# Fitting a minibinder to a Ferroglobus HEPN domain protein

Our target is a HEPN domain protein from Ferroglobus: MLAEEVERLRRRARSFLEAAEERLRAGSYDISCFLAEQAVQLYLKSVILEFSGEVPRTHSIRKLLSIMSNLLNVEFDFDRKELVFLEDAYIKARYLSSEYSEEDAKNAIATARRLMSVVDRARKEKS

Our starting design is a 63-residue minibinder: QESRSELEEELVAAQALLEVARDMLDEVSANGDDERSEDLKEALRELIDDLIDEKQYLARKLR

The binder lays two helices across the site. Helix 1 covers the target's I31, F34, L35 and Y90, and pairs acidic side chains with its R23 and R94. Helix 2 runs from the target's A19 and F16, past R12, to a loop carrying R57 and H59.

All structures and binding effects here are computed, not measured in a laboratory. Each mutant is made from, and compared with, the best binder so far, which we call the parent sequence.

## Around the target's Y90, R12 and loop

Can you tell me whether A13K improves or worsens binding? Neither; the prediction looks neutral. Alanine on helix 1 rests against target Y90, and lysine does the same without finding a partner for its charge. Binder L47 picks up target Q38, but the parent sequence stays.

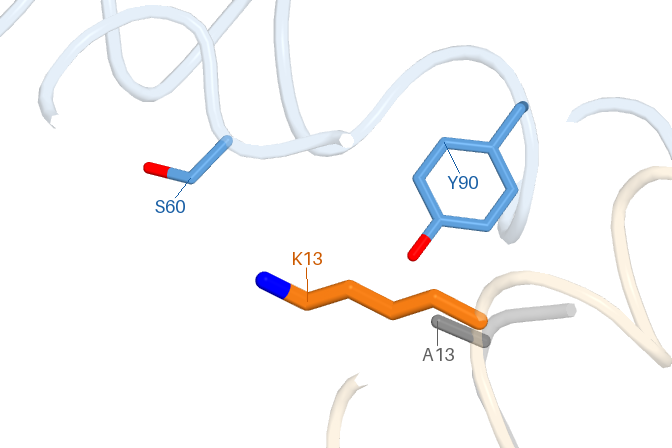
A13K beside target S60 and Y90, with the old side chain gray, the new one orange and target residues blue. Only one of the repeated predictions is pictured each time, with dashes for its possible hydrogen bonds; the description keeps to bonds found in a majority of the models.

Gain, loss or no change from E46S? No predicted change, so we keep glutamate. Serine on helix 2 still touches target R12 but gives up the salt bridge to it, and binder R36 loses its bridge to target E18. Neither pair seems to contribute much.

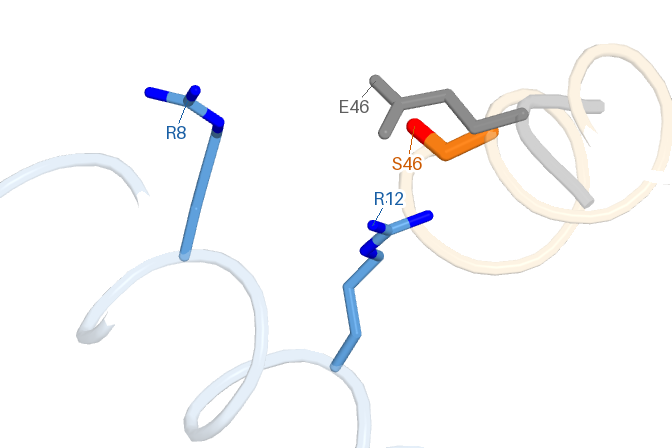
E46S with target R8 and R12.

Can the E54D mutant out-bind the parent sequence? Yes, it is predicted to, and we carry it forward. Aspartate on helix 2 keeps glutamate's hydrogen bond to target H59 and adds a salt bridge to target R57. Binder E10 and L51 also engage target H59, and binder L47 meets target Q38, although the bridge to target E18 goes. The shorter acid may let the binder settle closer to the loop.

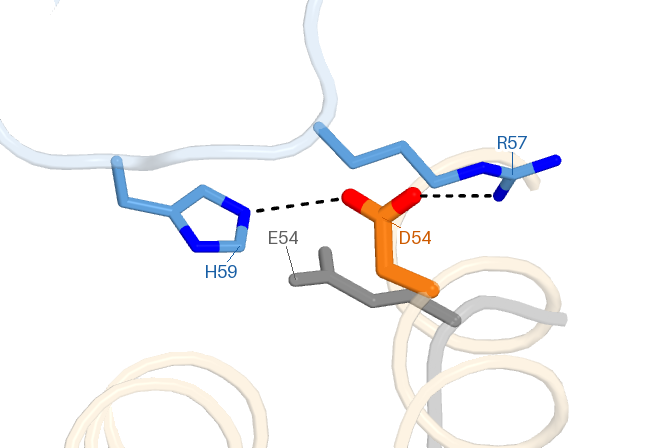
E54D with target R57 and H59.

Does Y57D improve or worsen binding? It worsens predicted binding, so tyrosine stays. Its ring lies against target R57, whereas aspartate forms a salt bridge there. But binder D54 loses its own bridge to that arginine, and binder K61 brings a positive charge close to it. Links to target H59 and R94 also drop away. The new pair seems to displace an existing one while sacrificing the ring's packing.

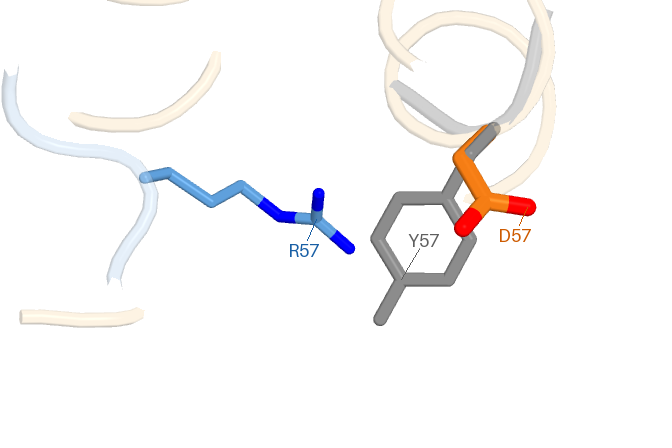
Y57D with target R57, the old binder laid onto the new pose.

## Helix 1 and its surroundings

Gain, loss or no change from L17Y with D54G? No change in the prediction, and neither is kept. Tyrosine retains leucine's contacts with target F34, H59 and Y90, reaches Q38, and hydrogen-bonds to the target's E37 and Q41. Glycine gives up aspartate's bonds to the loop. A benefit may be cancelling a cost, but this mutant cannot separate them.

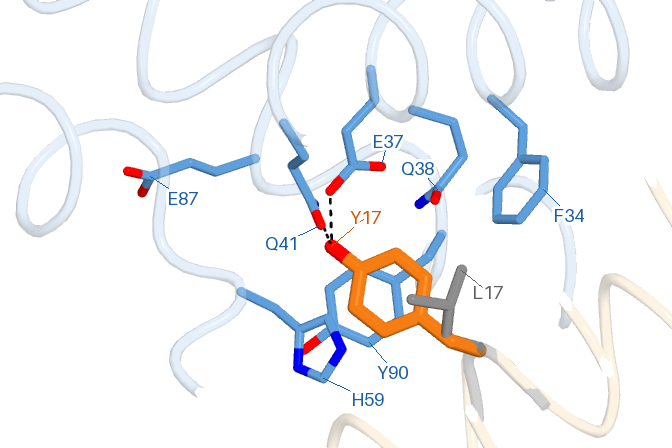
L17Y among target F34, E37, Q38, Q41, H59 and Y90.

Can A16M out-bind the parent sequence? No, it ties in the model, and alanine stays. Alanine touches only target Y90, while methionine extends to the target's I91 and Y95. Covering more surface here brings no evident reward.

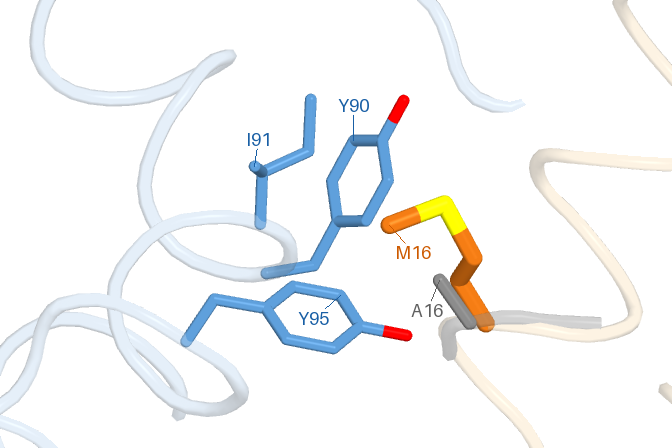
A16M with target Y90, I91 and Y95.

Can you tell me whether A13K improves or worsens binding in the present parent sequence? It improves predicted binding and is kept. Beyond alanine's contact with target Y90, lysine now forms a salt bridge to target E37 and a hydrogen bond to the backbone of target H59, while binder E10 loses a hydrogen bond to that histidine. Only E54D separates this attempt from the earlier one, so it presumably positions the binder where lysine can reach these partners.

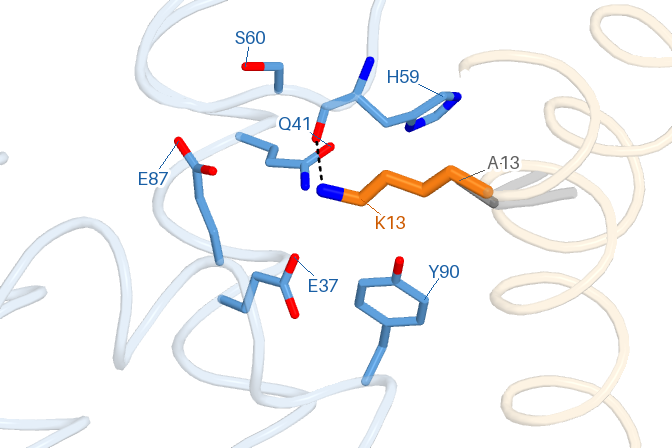
A13K among target E37, H59, E87 and Y90.

Gain, loss or no change from E10S with A21T? A predicted loss, and both are dropped. Glutamate hydrogen-bonds to the target's T58 and H59 backbone and pairs with its K63; serine only grazes T58. Binder K13 also loses its bridge to target E37. Position 21 hardly reaches target F34 either way, so suspicion falls on E10S, though it is not tested alone.

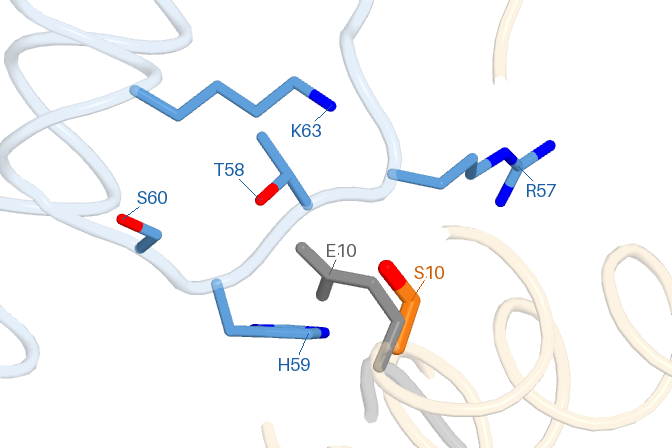
E10S with target T58, H59 and K63.

Can V20F out-bind the parent sequence? No, it is predicted to fall short, and valine stays. Both side chains meet the target's F34, A93 and R94, but with phenylalanine, binder K13 loses its bonds to the target's E37 and H59 backbone. The bulky ring may nudge helix 1 out of position.

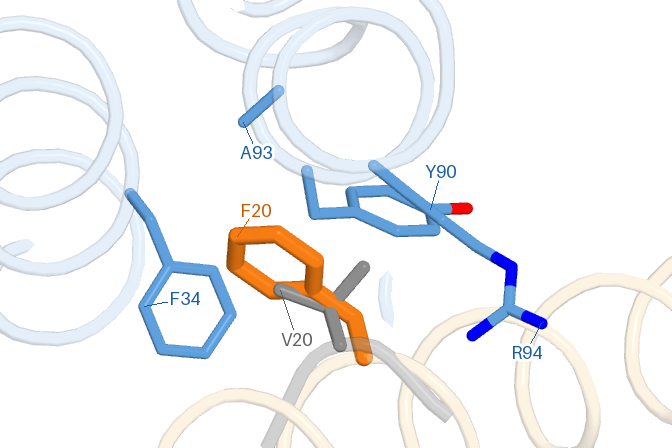
V20F among target F34, Y90, A93 and R94.

Does A16N improve or worsen binding? Neither, by the prediction, so alanine remains. Asparagine keeps the contact with target Y90 and adds a hydrogen bond to target R94, while binder D53 pairs with target R57. Such bonds may do little more than replace bonds to water.

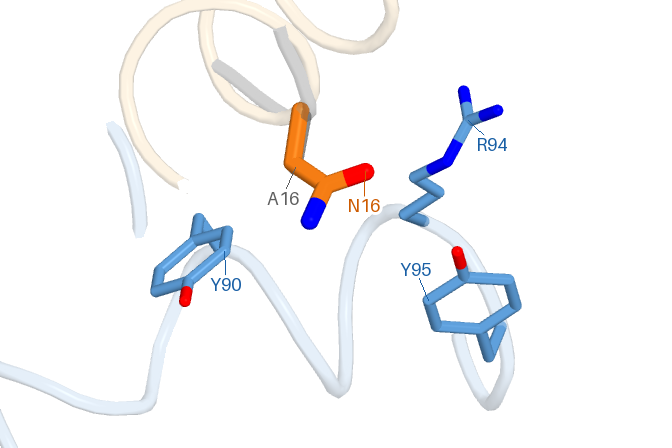
A16N with target Y90, R94 and Y95.

## The target's loop, R94 and F16

Gain, loss or no change from D54Q? A large predicted loss, so aspartate stays. It bonds to the target's R57 and H59, and glutamine, longer and uncharged, cannot make the salt bridge. The model cannot place this mutant reliably, which leaves no new contacts to read. Lost charge may not be the whole explanation, since glycine is tolerated here alongside L17Y.

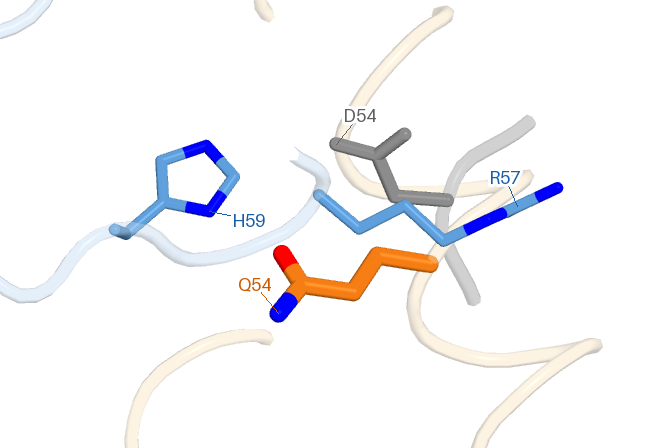
D54Q with target R57 and H59.

Can D23A out-bind the parent sequence? Yes, in the model it can, and we keep it. Aspartate on helix 1 forms a salt bridge with target R94, whereas alanine makes no lasting contact. The contacts do not explain the gain, though alanine's greater preference for helices may help.

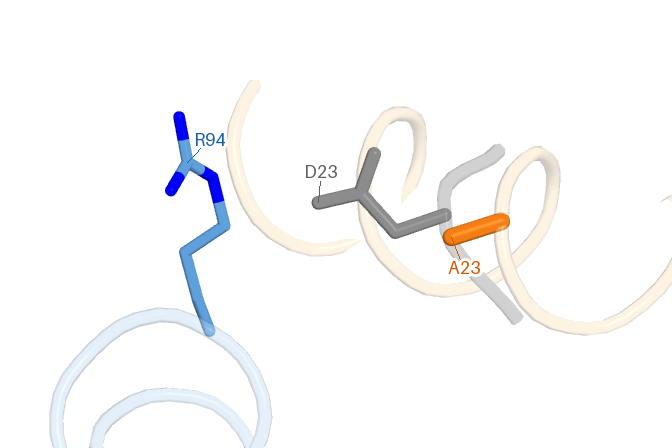
D23A with target R94.

Can you tell me whether L40F improves or worsens binding? Neither; it is predicted to be neutral, and leucine stays. Both side chains sit on the target's F16 and A19. The ring also reaches target L35, but farther along helix 2, L47 and L51 let go of the target's Q38 and H59, perhaps an even trade.

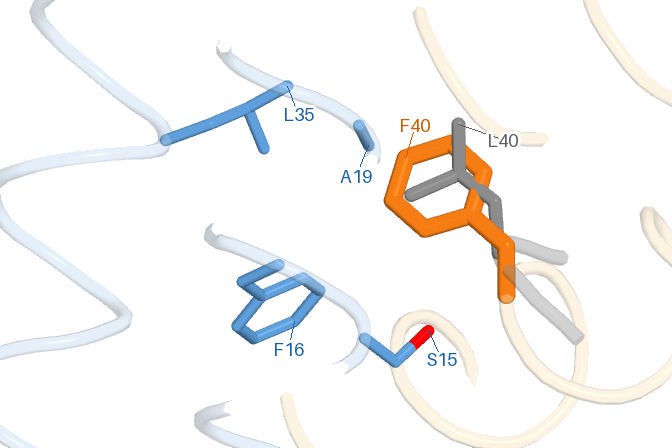
L40F with target S15, F16, A19 and L35.

Gain, loss or no change from L51H? A large predicted loss, so we keep leucine. It leans against target H59, and histidine adds a hydrogen bond there, as does binder E10. Yet E10 loses its bridge to target K63, and binder K13 loses its bonds to the target's E37 and H59 backbone. A polar ring here appears to disturb the network around the loop.

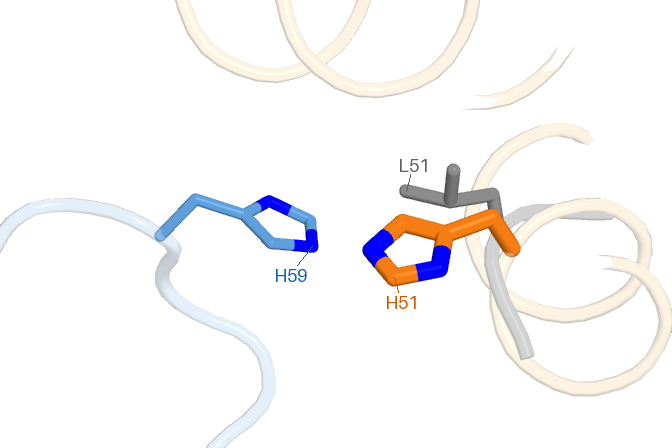
L51H with target H59.

## Along both helices to the binder's tail

Can L17S with D53S out-bind the parent sequence? Yes, it is predicted to, and both go forward. S17 still touches target F34 but gives up leucine's contacts with the target's H59 and Y90. S53 hydrogen-bonds to target R57, which aspartate only brushes, and binder A16 gains target Y95. Smaller side chains may ease the fit, but we cannot credit either alone.

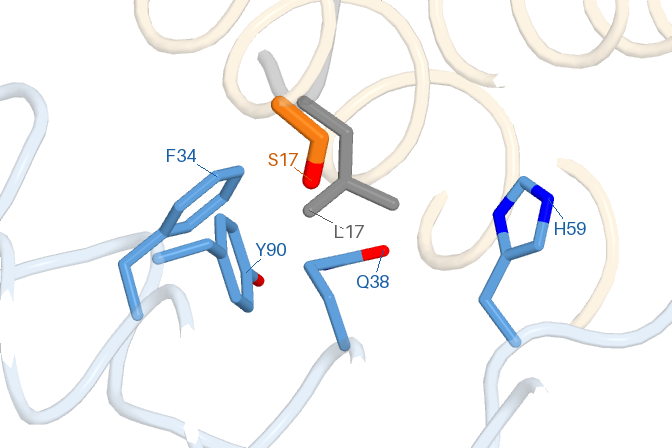
L17S among target F34, Q38, H59 and Y90.

Does R63A improve or worsen binding? Neither; the prediction is about level, and the parent sequence stands. This is the binder's terminal residue, where neither arginine nor alanine holds on to the target.

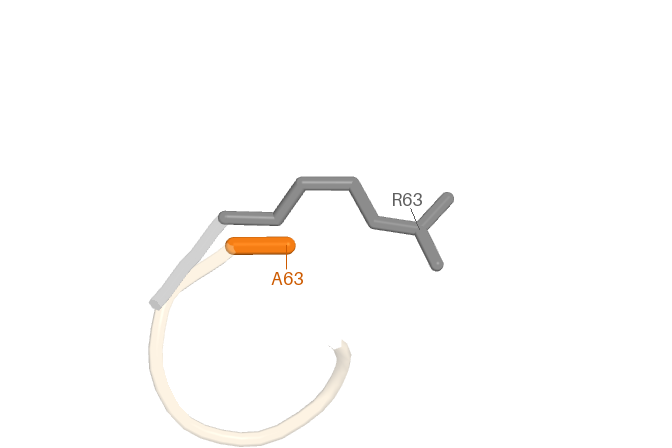
R63A, with no target residue near enough to draw.

Gain, loss or no change from E19P? A predicted loss, so glutamate stays. It lies along target R94 and pairs with its charge; proline does neither. Binder V20 also loses that arginine and binder K13 loses target H59, although binder E6 gains a bridge to target K63. Proline lacks the backbone hydrogen a helix needs, so distortion of helix 1 may add to the cost.

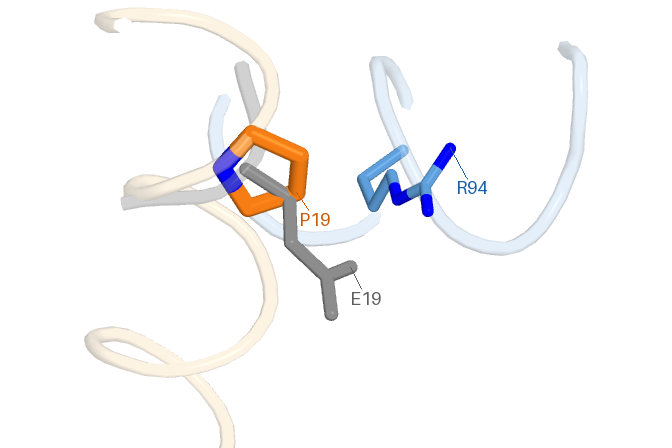
E19P with target R94.

Can V20I with L58F out-bind the parent sequence? Yes, by the prediction, and we keep both. Isoleucine holds valine's contacts with the target's F34, A93 and R94 and adds Y90. On helix 2, F58 lies against target R57, where leucine has no consistent contact. Binder D54 also presses against that arginine and binder E6 pairs with target K63, while contacts with the target's Y95 and R23 slip. Either mutation, or both, may be responsible.

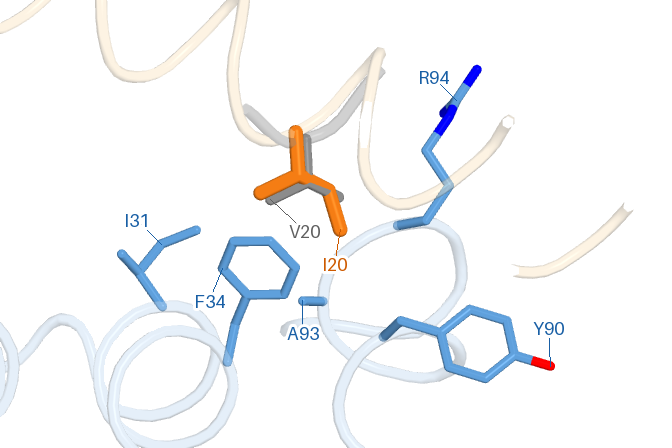
V20I among target I31, F34, Y90, A93 and R94.

Can you tell me whether K13A improves or worsens binding? It greatly worsens predicted binding, so lysine stays. Alanine touches the target's Y90 and I91, and binder M24 regains target R23. But lysine's salt bridge to target E37 is gone, as are its hydrogen bonds to the target backbone at H59 and E87. The interface appears to have come to depend on them.

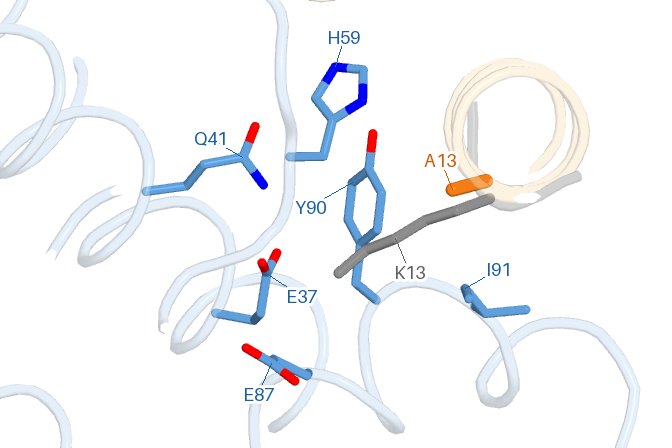
K13A among target E37, H59, E87, Y90 and I91.

## The whole interface

The best design carries K13, S17, I20, A23, S53, D54 and F58 in place of the starting residues. It is predicted to bind far better than the start, with a confidently modelled interface.

Its sequence is: QESRSELEEELVKAQASLEIARAMLDEVSANGDDERSEDLKEALRELIDDLISDKQYFARKLR

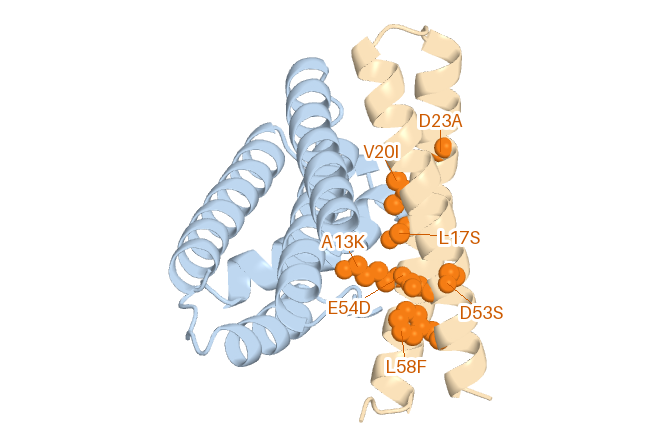
The final complex, with the target pale blue, the binder pale orange and side chains that differ from the start as orange spheres.

So what does this target want? The predictions favor a binder organized around the target's loop. At binder position 54 they prefer a short acid that reaches target R57 and H59. With that in place, they favor lysine at 13, tying the loop's backbone to target E37. Binder L51 supplies a nonpolar neighbor for the histidine and binder Y57 an aromatic face for the arginine. Binder E10, S17, S53 and F58 also belong to the favored design, though each is tested only in a pair.

Along helix 1, the predictions favor glutamate at 19 for target R94, a branched aliphatic side chain at 20 for target F34, and alanine at 23. Binder M24 covers the target's I31 and L35, while binder L40, A43, L44 and L47 surround target F16; of these, only position 40 is varied.

The predictions argue against phenylalanine at binder position 20, proline at 19, histidine at 51, glutamine at 54 and aspartate at 57. Extra contacts from positions 16 and 40 earn nothing evident. Before counting a new bond as a gain, ask whether binder K13 and D54 still hold their partners.